Sequence variants of a minibinder against Cas2

The target was the bacterial CRISPR-associated endoribonuclease Cas2.

Target sequence: MSEKFIVVVYDISSDKRRTKLHNILLNYGTPVQYSVFECLLNEREEKQMRQAVKKVIRPRKDHVRFYTLCANCQNKVETTGHREILGPPPPAIIIGDEDGDDRGG

Starting minibinder sequence: GAFERHERLRRRVEAVIGGPIETPAEIERFDRLFLEAASAFTDYNFELSDERLIERLNQEHMELIQRARARMRQAEAEIAARAQ

Modelled complex:
């Protein structure tokens, strides 16, 4: 049973959907920057992660990219500078709003 | 409401972690439970206004789901070993 190193990068226009996606991705990996997760998953977990992401996003509004790296490529990843692991974003307070202000809030 | 759903799903996830997992079908069912729980945790957090409570709950949710994932990997390995 082999694992894959998967980087998930997302741009979600709704704060509520972004928080739900963030919480779902915590099942599978670690947030390394805002809107970026690193996941080390077997085949079953990857399939489930992809299904869960699909159920949350709105394809016309949201963008998610999956980068699958080989084991050797994972070993070449380098980090410079000081790195903080951010927790899930706080839920937005939504007062009669659709989607447009989520990223500012 | 969202608090009741949150508490019900939190308890169910904890019960899975502490209980037996014996079949591949159970693994699939519990994976769906964990996804439902993440949604319920998010929905409950949207009802709250106390920032310190929200932060504490987010940490607790993350830790619980990570424990659940580890438990499921353990169960997966045990089931595979028995099938050999």
């Amino acid at each position: 049973m082999s694992e894959k190193f998967i980087v998930v990068v997302y741009d979600i226009s709704s704060d509520k959907r972004r928080t739900k996606l963030h919480n779902i991705l915590l099942n599978y990996g670690t947030p390394v920057q805002y809107s970026v997760f690193e996941c080390l998953l077997n085949e079953r977990e990857e399939k489930q992660m992809r299904q869960a992401v699909k159920k949350v996003i709105r394809p016309r509004k949201d963008h998610v990219r999956f980068y699958t790296l080989c084991a050797n490529c994972q070993n070449k990843v380098e980090t410079t500078g000081h790195r903080e692991i951010l927790g899930p974003p706080p839920p937005a307070i939504i007062i009669g709003d659709e989607d447009g202000d989520d990223r500012g809030g | 409401g969202a608090f009741e759903r949150h508490e019900r799903l939190r308890r169910r996830v904890e019960a899975v972690i502490g209980g037996p997992i014996e079949t591949p079908a159970e693994i699939e069912r519990f994976d769906r439970l964990f996804l439902e729980a993440a949604s319920a945790f998010t929905d409950y957090n949207f009802e709250l206004s106390d920032e310190r409570l929200i932060e504490r709950l987010n940490q607790e949710h993350m830790e619980l789901i990570q424990r659940a994932r580890a438990r499921m990997r353990q169960a997966e390995a045990e089931i595979a070993a028995r099938a050999q």

All structures and changes in binding described here were computed predictions, not measurements.

1. The first variant carried R69W, and predicted affinity fell below that of the starting design, which remained the current lead. From binder helix 3, R69 had hydrogen-bonded to the target backbone at Y28 and L40, rested against Y28 and formed a salt bridge with E45. Tryptophan lacks arginine's charge and flexible reach, so it probably could not sustain this network, although no reliable binding pose emerged to confirm that.

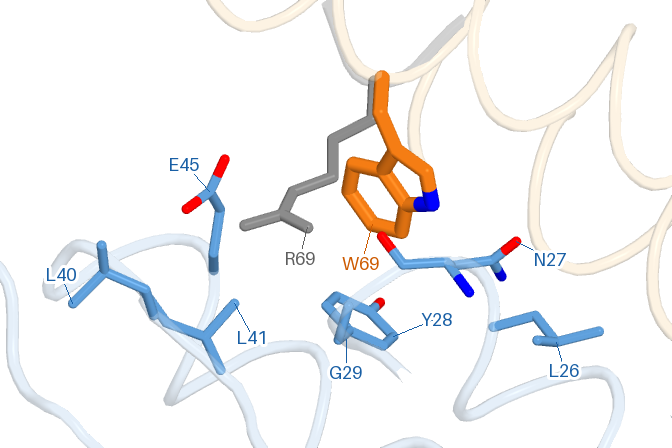
R69W overlaid on the earlier pose, with the old side chain in gray, the new one in orange and target residues, including Y28, L40 and E45, in blue. Throughout, dashed lines are the polar contacts of just the one model drawn; the text counts only contacts that most of the models share.

2. Relative to the current lead, T42W was predicted to disfavor complex formation, and it was dropped. T42, in binder helix 2, had lain against target K20 and hydrogen-bonded to target N23. The variant could not be placed with confidence, but a bulky indole ring may have been hard to fit so close to the target helix.

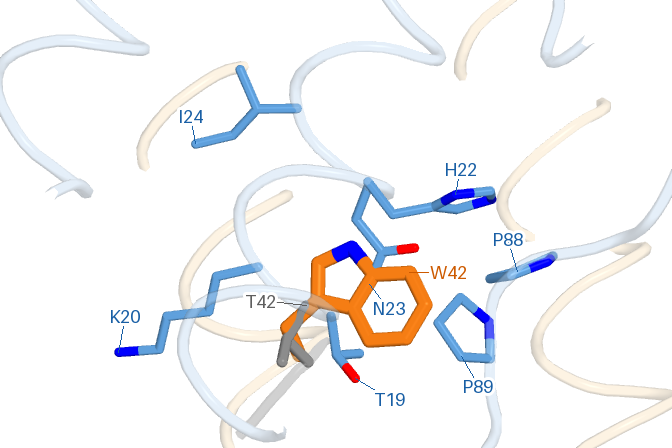
T42W superimposed on the earlier pose, near target T19, K20 and N23.

3. The next mutation examined was L35K, which diminished predicted binding and was not kept. L35 in binder helix 2 had made nonpolar contact with target Y28 and A52. Lysine would bring a charge into that patch, and the cost of shielding it from water is a plausible explanation, though the variant's bound arrangement was uncertain.

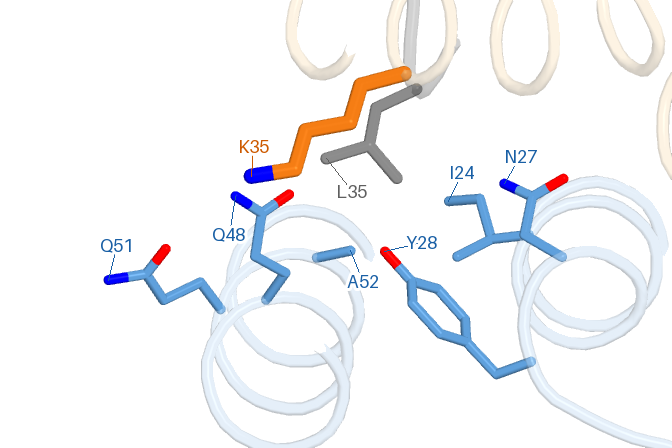
L35K laid onto the earlier pose, with target I24, Y28 and A52.

4. Once R69V was introduced, the design became a weaker binder in the prediction, and the current lead stood. Valine is short and has no side-chain donors for the hydrogen bonds that R69 had made to the target backbone, nor any charge to pair with target E45. No dependable pose was obtained, but losses with both a small and a large uncharged residue suggested that arginine's polar end mattered.

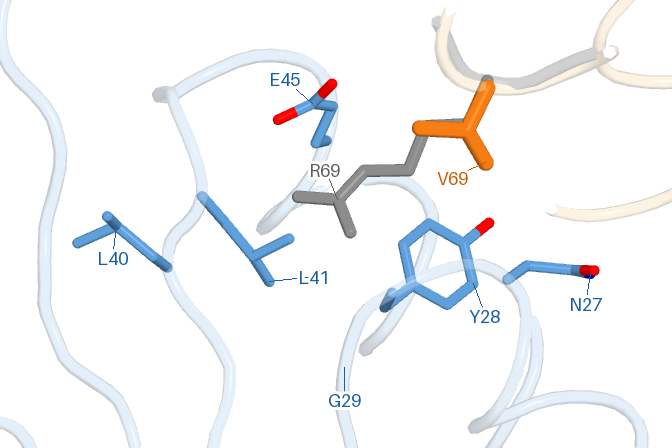
R69V overlaid on the earlier pose, beside target Y28, L40 and E45.

5. With D43F, the design ranked below the current lead in predicted binding and was set aside. D43 in binder helix 2 had formed a salt bridge with target K20. Phenylalanine cannot supply that charge pairing, which may account for the decline; where its ring would sit remained unresolved.

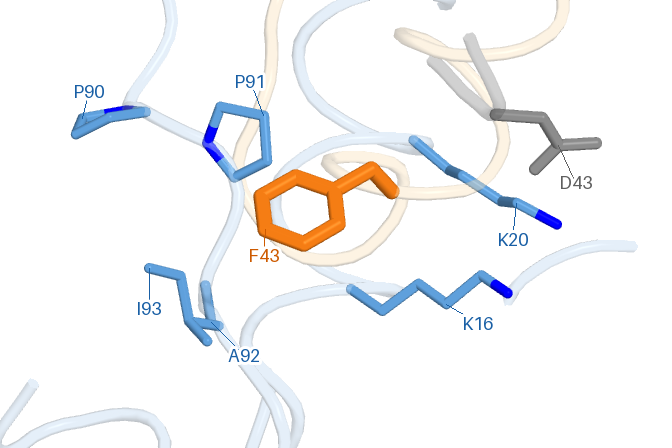
D43F superimposed on the earlier pose, with target K16, K20 and P91.

6. For I65N, predicted affinity stayed about level, and the current lead was retained. I65 in binder helix 3 had rested against target N27. Asparagine is polar but of similar reach, so it may have been accommodated in the same space. The model gave no trustworthy placement, however, and so no contacts to explain the tolerance.

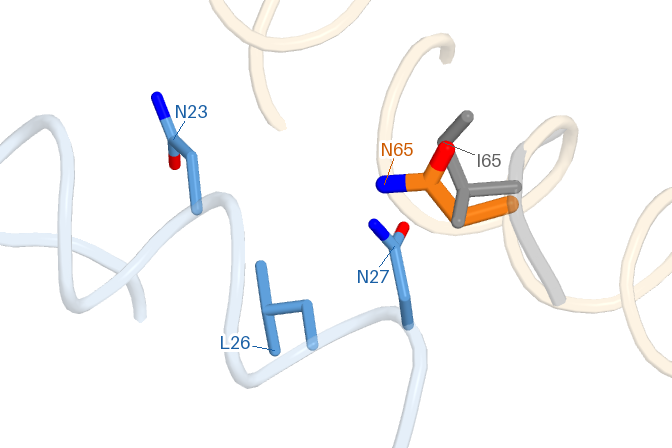
I65N laid onto the earlier pose, near target N23, L26 and N27.

7. Relative to the current lead, T42D seemed to leave modelled complex formation about unchanged, and it was not adopted. The aspartate lost threonine's hydrogen bond to target N23 and only grazed target K20, N23, I24 and N27. The binder also shifted: its A38 met target N27, its F41 met target L26, and its N45 hydrogen-bonded to target N23. These gains may have offset the packing lost by binder I27, D31 and L35 against target R44, Q48 and A52, respectively.

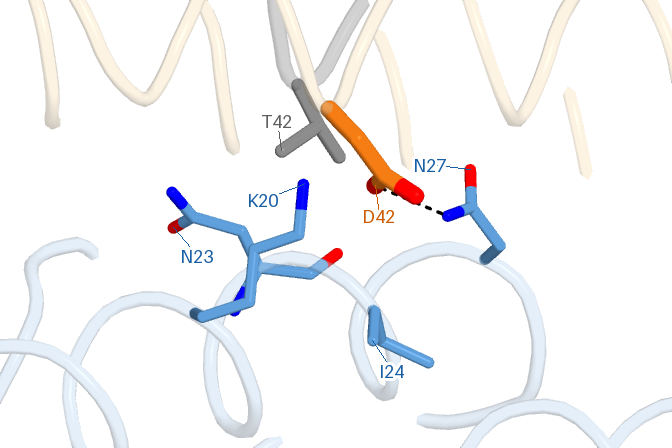
T42D with the old binder laid onto the new pose, showing target K20, N23, I24 and N27.

8. Here R69E was examined. Computed binding was diminished, and arginine stayed. The mutation put a negative charge where binder R69 had paired with target E45, and it removed the donors for the target backbone at Y28 and L40. The pose was uncertain, and repulsion may have contributed, but the simplest inference from all three replacements was that none reproduced arginine's bonding.

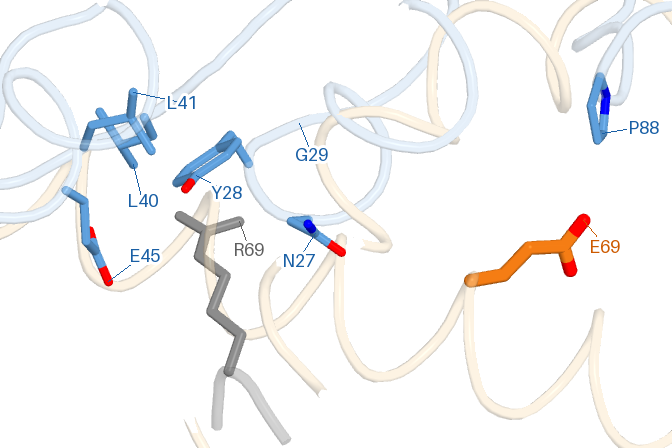
R69E overlaid on the earlier pose, with target Y28, L40 and E45.

9. Once F41L was introduced, the design became a tighter predicted binder and took over as the current lead. F41 in binder helix 2 had made no lasting contact with the target, whereas leucine settled against target N23. Binder A38 also gained contact with target N27, and binder R73 with the side of target E45. The smaller aliphatic residue probably let the helix seat more snugly than the aromatic ring had.

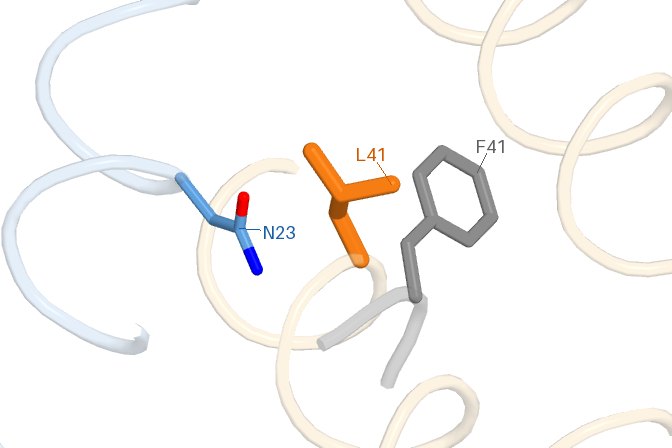
F41L beside target N23.

10. With I65Q, the design ranked far below the current lead in predicted binding and was discarded. Binder I65 had touched target N27, and no convincing pose was found with glutamine in its place. Polarity alone was an unlikely cause, since asparagine had been tolerated, albeit before F41L. Glutamine's extra length may have crowded a closely fitting part of the interface.

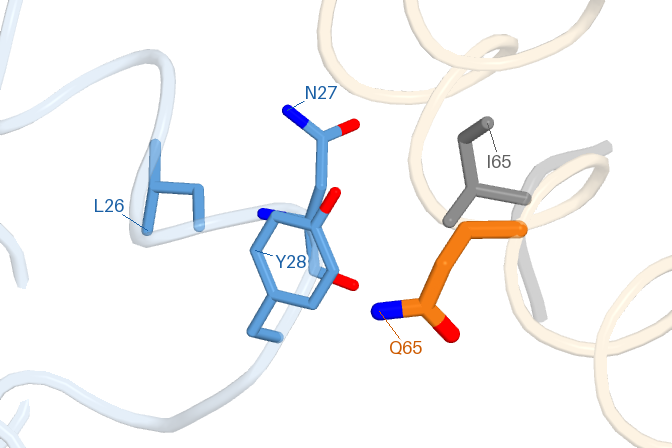
I65Q superimposed on the earlier pose, near target L26, N27 and Y28.

11. For I65A, predicted affinity rose sharply, and this variant, which also carried F41L, became the current lead. Alanine still touched target N27, while the contacts around it rearranged. The backbone of binder F34 gained a hydrogen bond to target N27, binder N45 bonded to target N23, and binder A38 moved from target N27 to I24. Binder T42 gave up packing against target N23, and binder R69 lost its bond to the backbone of target Y28. A small side chain on helix 3 apparently left room for helix 2 to engage the target's asparagines.

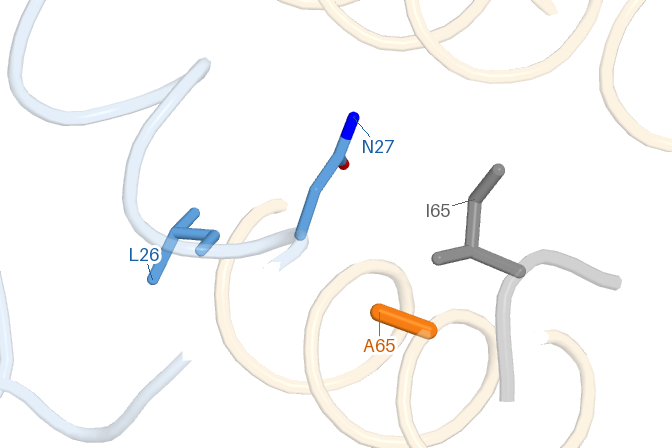
I65A with target L26 and N27.

12. Relative to the current lead, L41P was predicted to disfavor complex formation strongly, so leucine was kept. Proline still touched target N23, but the effects spread along binder helix 2. There, F34 traded its backbone hydrogen bond to target N27 for contact with target Y28, while D31 and A38 lost their packing against target Q48 and I24. Proline lacks the amide hydrogen needed within a helix, so it probably distorted this one.

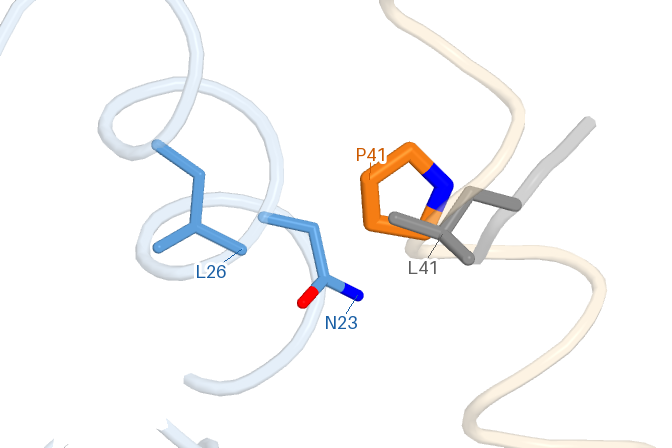
L41P with target N23 and L26.

13. The next variant carried F46Y, which left predicted binding essentially unaffected and was not carried forward. Both rings lay against target K16 and T19 from binder helix 2, and tyrosine added a hydrogen bond to the backbone of K16. Such a bond may bring little net benefit when both partners could otherwise bond to water.

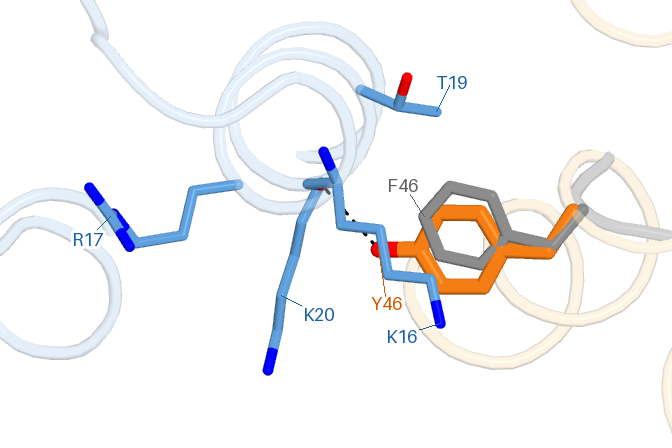
F46Y with the old binder laid onto the new pose, showing target K16, R17, T19 and K20.

14. Once N58D was introduced, the design became a much weaker predicted binder, and the mutation was rejected. N58 in binder helix 3 had leaned on target L26, whereas aspartate hydrogen-bonded to target H22. Binder L35 and A38 gained contact with target I24 and N23. However, binder M62 left target T30, and hydrogen bonds disappeared from binder N45 to target N23 and from binder R69 to the backbone of target N27. A charge beside nonpolar L26 may have unsettled the surrounding fit.

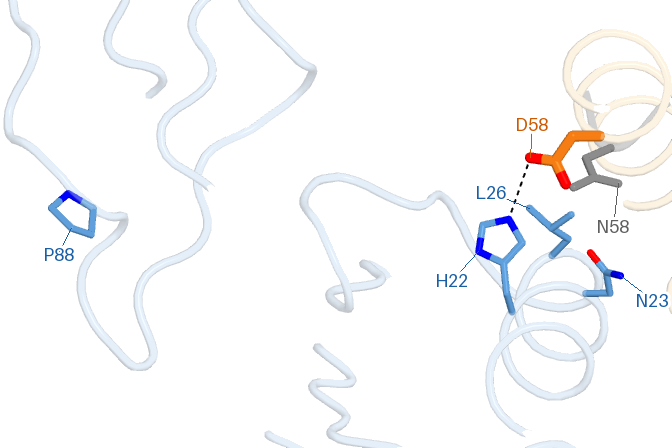
N58D near target H22, N23 and L26.

15. With F34L, the design ranked above the current lead in predicted binding and replaced it. Like phenylalanine, leucine in binder helix 2 lay against target N27 and hydrogen-bonded to it through the backbone. The differences arose elsewhere: binder L35 reached target I24, and binder R69 formed a salt bridge with target E45 while losing contact with target L41. The benefit was therefore probably indirect, with the smaller residue allowing others to fit better.

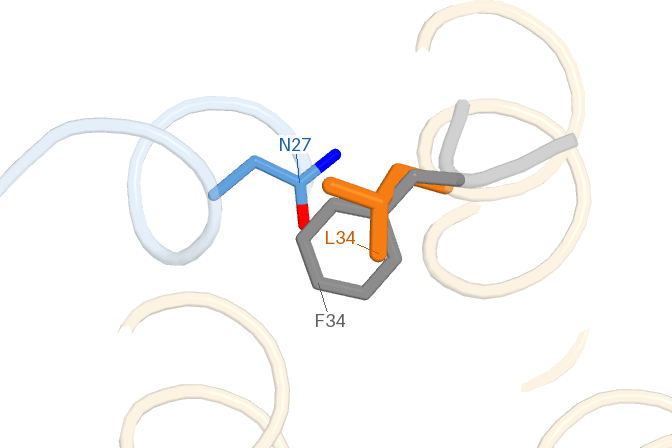
F34L beside target N27.

16. For D31A, predicted affinity dropped steeply, and the current lead was unchanged. D31 in binder helix 2 had formed a salt bridge with target R44 and rested against target Q48, whereas alanine scarcely reached Q48. The binder shifted, separating its I27 from target R44 and breaking the hydrogen bonds from its L34 and N45 to target N27 and N23. The charge pair seemed to have anchored this end of the helix.

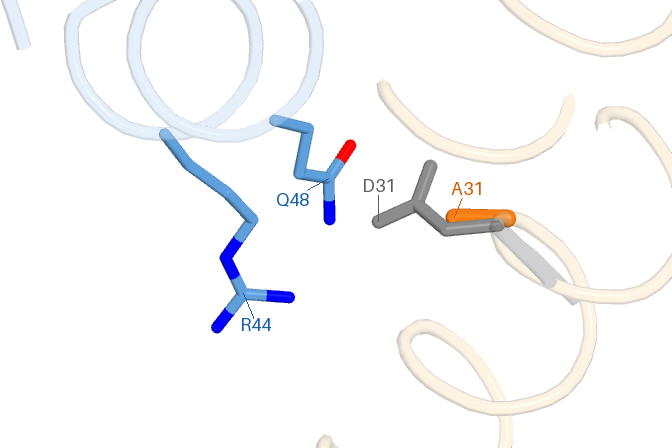
D31A with target R44 and Q48.

The best design overall combined F34L, F41L and I65A. It ranked far above the starting design in predicted binding, and its interface was modelled with confidence.

Final sequence: GAFERHERLRRRVEAVIGGPIETPAEIERFDRLLLEAASALTDYNFELSDERLIERLNQEHMELAQRARARMRQAEAEIAARAQ

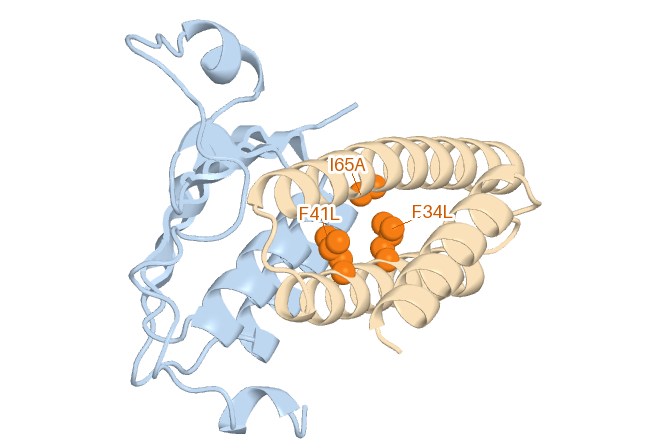
The final complex, with the target in pale blue, the binder in pale orange and the side chains that differ from the start as orange spheres.

Against Cas2, the predictions favored a close fit along the target helix bearing N23, L26 and N27. That meant leucine rather than phenylalanine at binder positions 34 and 41, alanine at 65 and neutral asparagine at 58. A nonpolar residue at binder position 35 suited target I24 and A52, and either phenylalanine or tyrosine served at binder position 46.

They also favored complementary charges, with binder D31 facing target R44 and binder R69 reaching target E45 and the nearby backbone. Binder R73 and E76 extended this network in the model but were never varied. Aspartate was preferred to phenylalanine at binder position 43, although its salt bridge was absent from the final interface. The binder changes to avoid, by these predictions, were proline at 41, tryptophan at 42, glutamine at 65, lysine at 35, aspartate at 58 and the loss of either D31 or R69.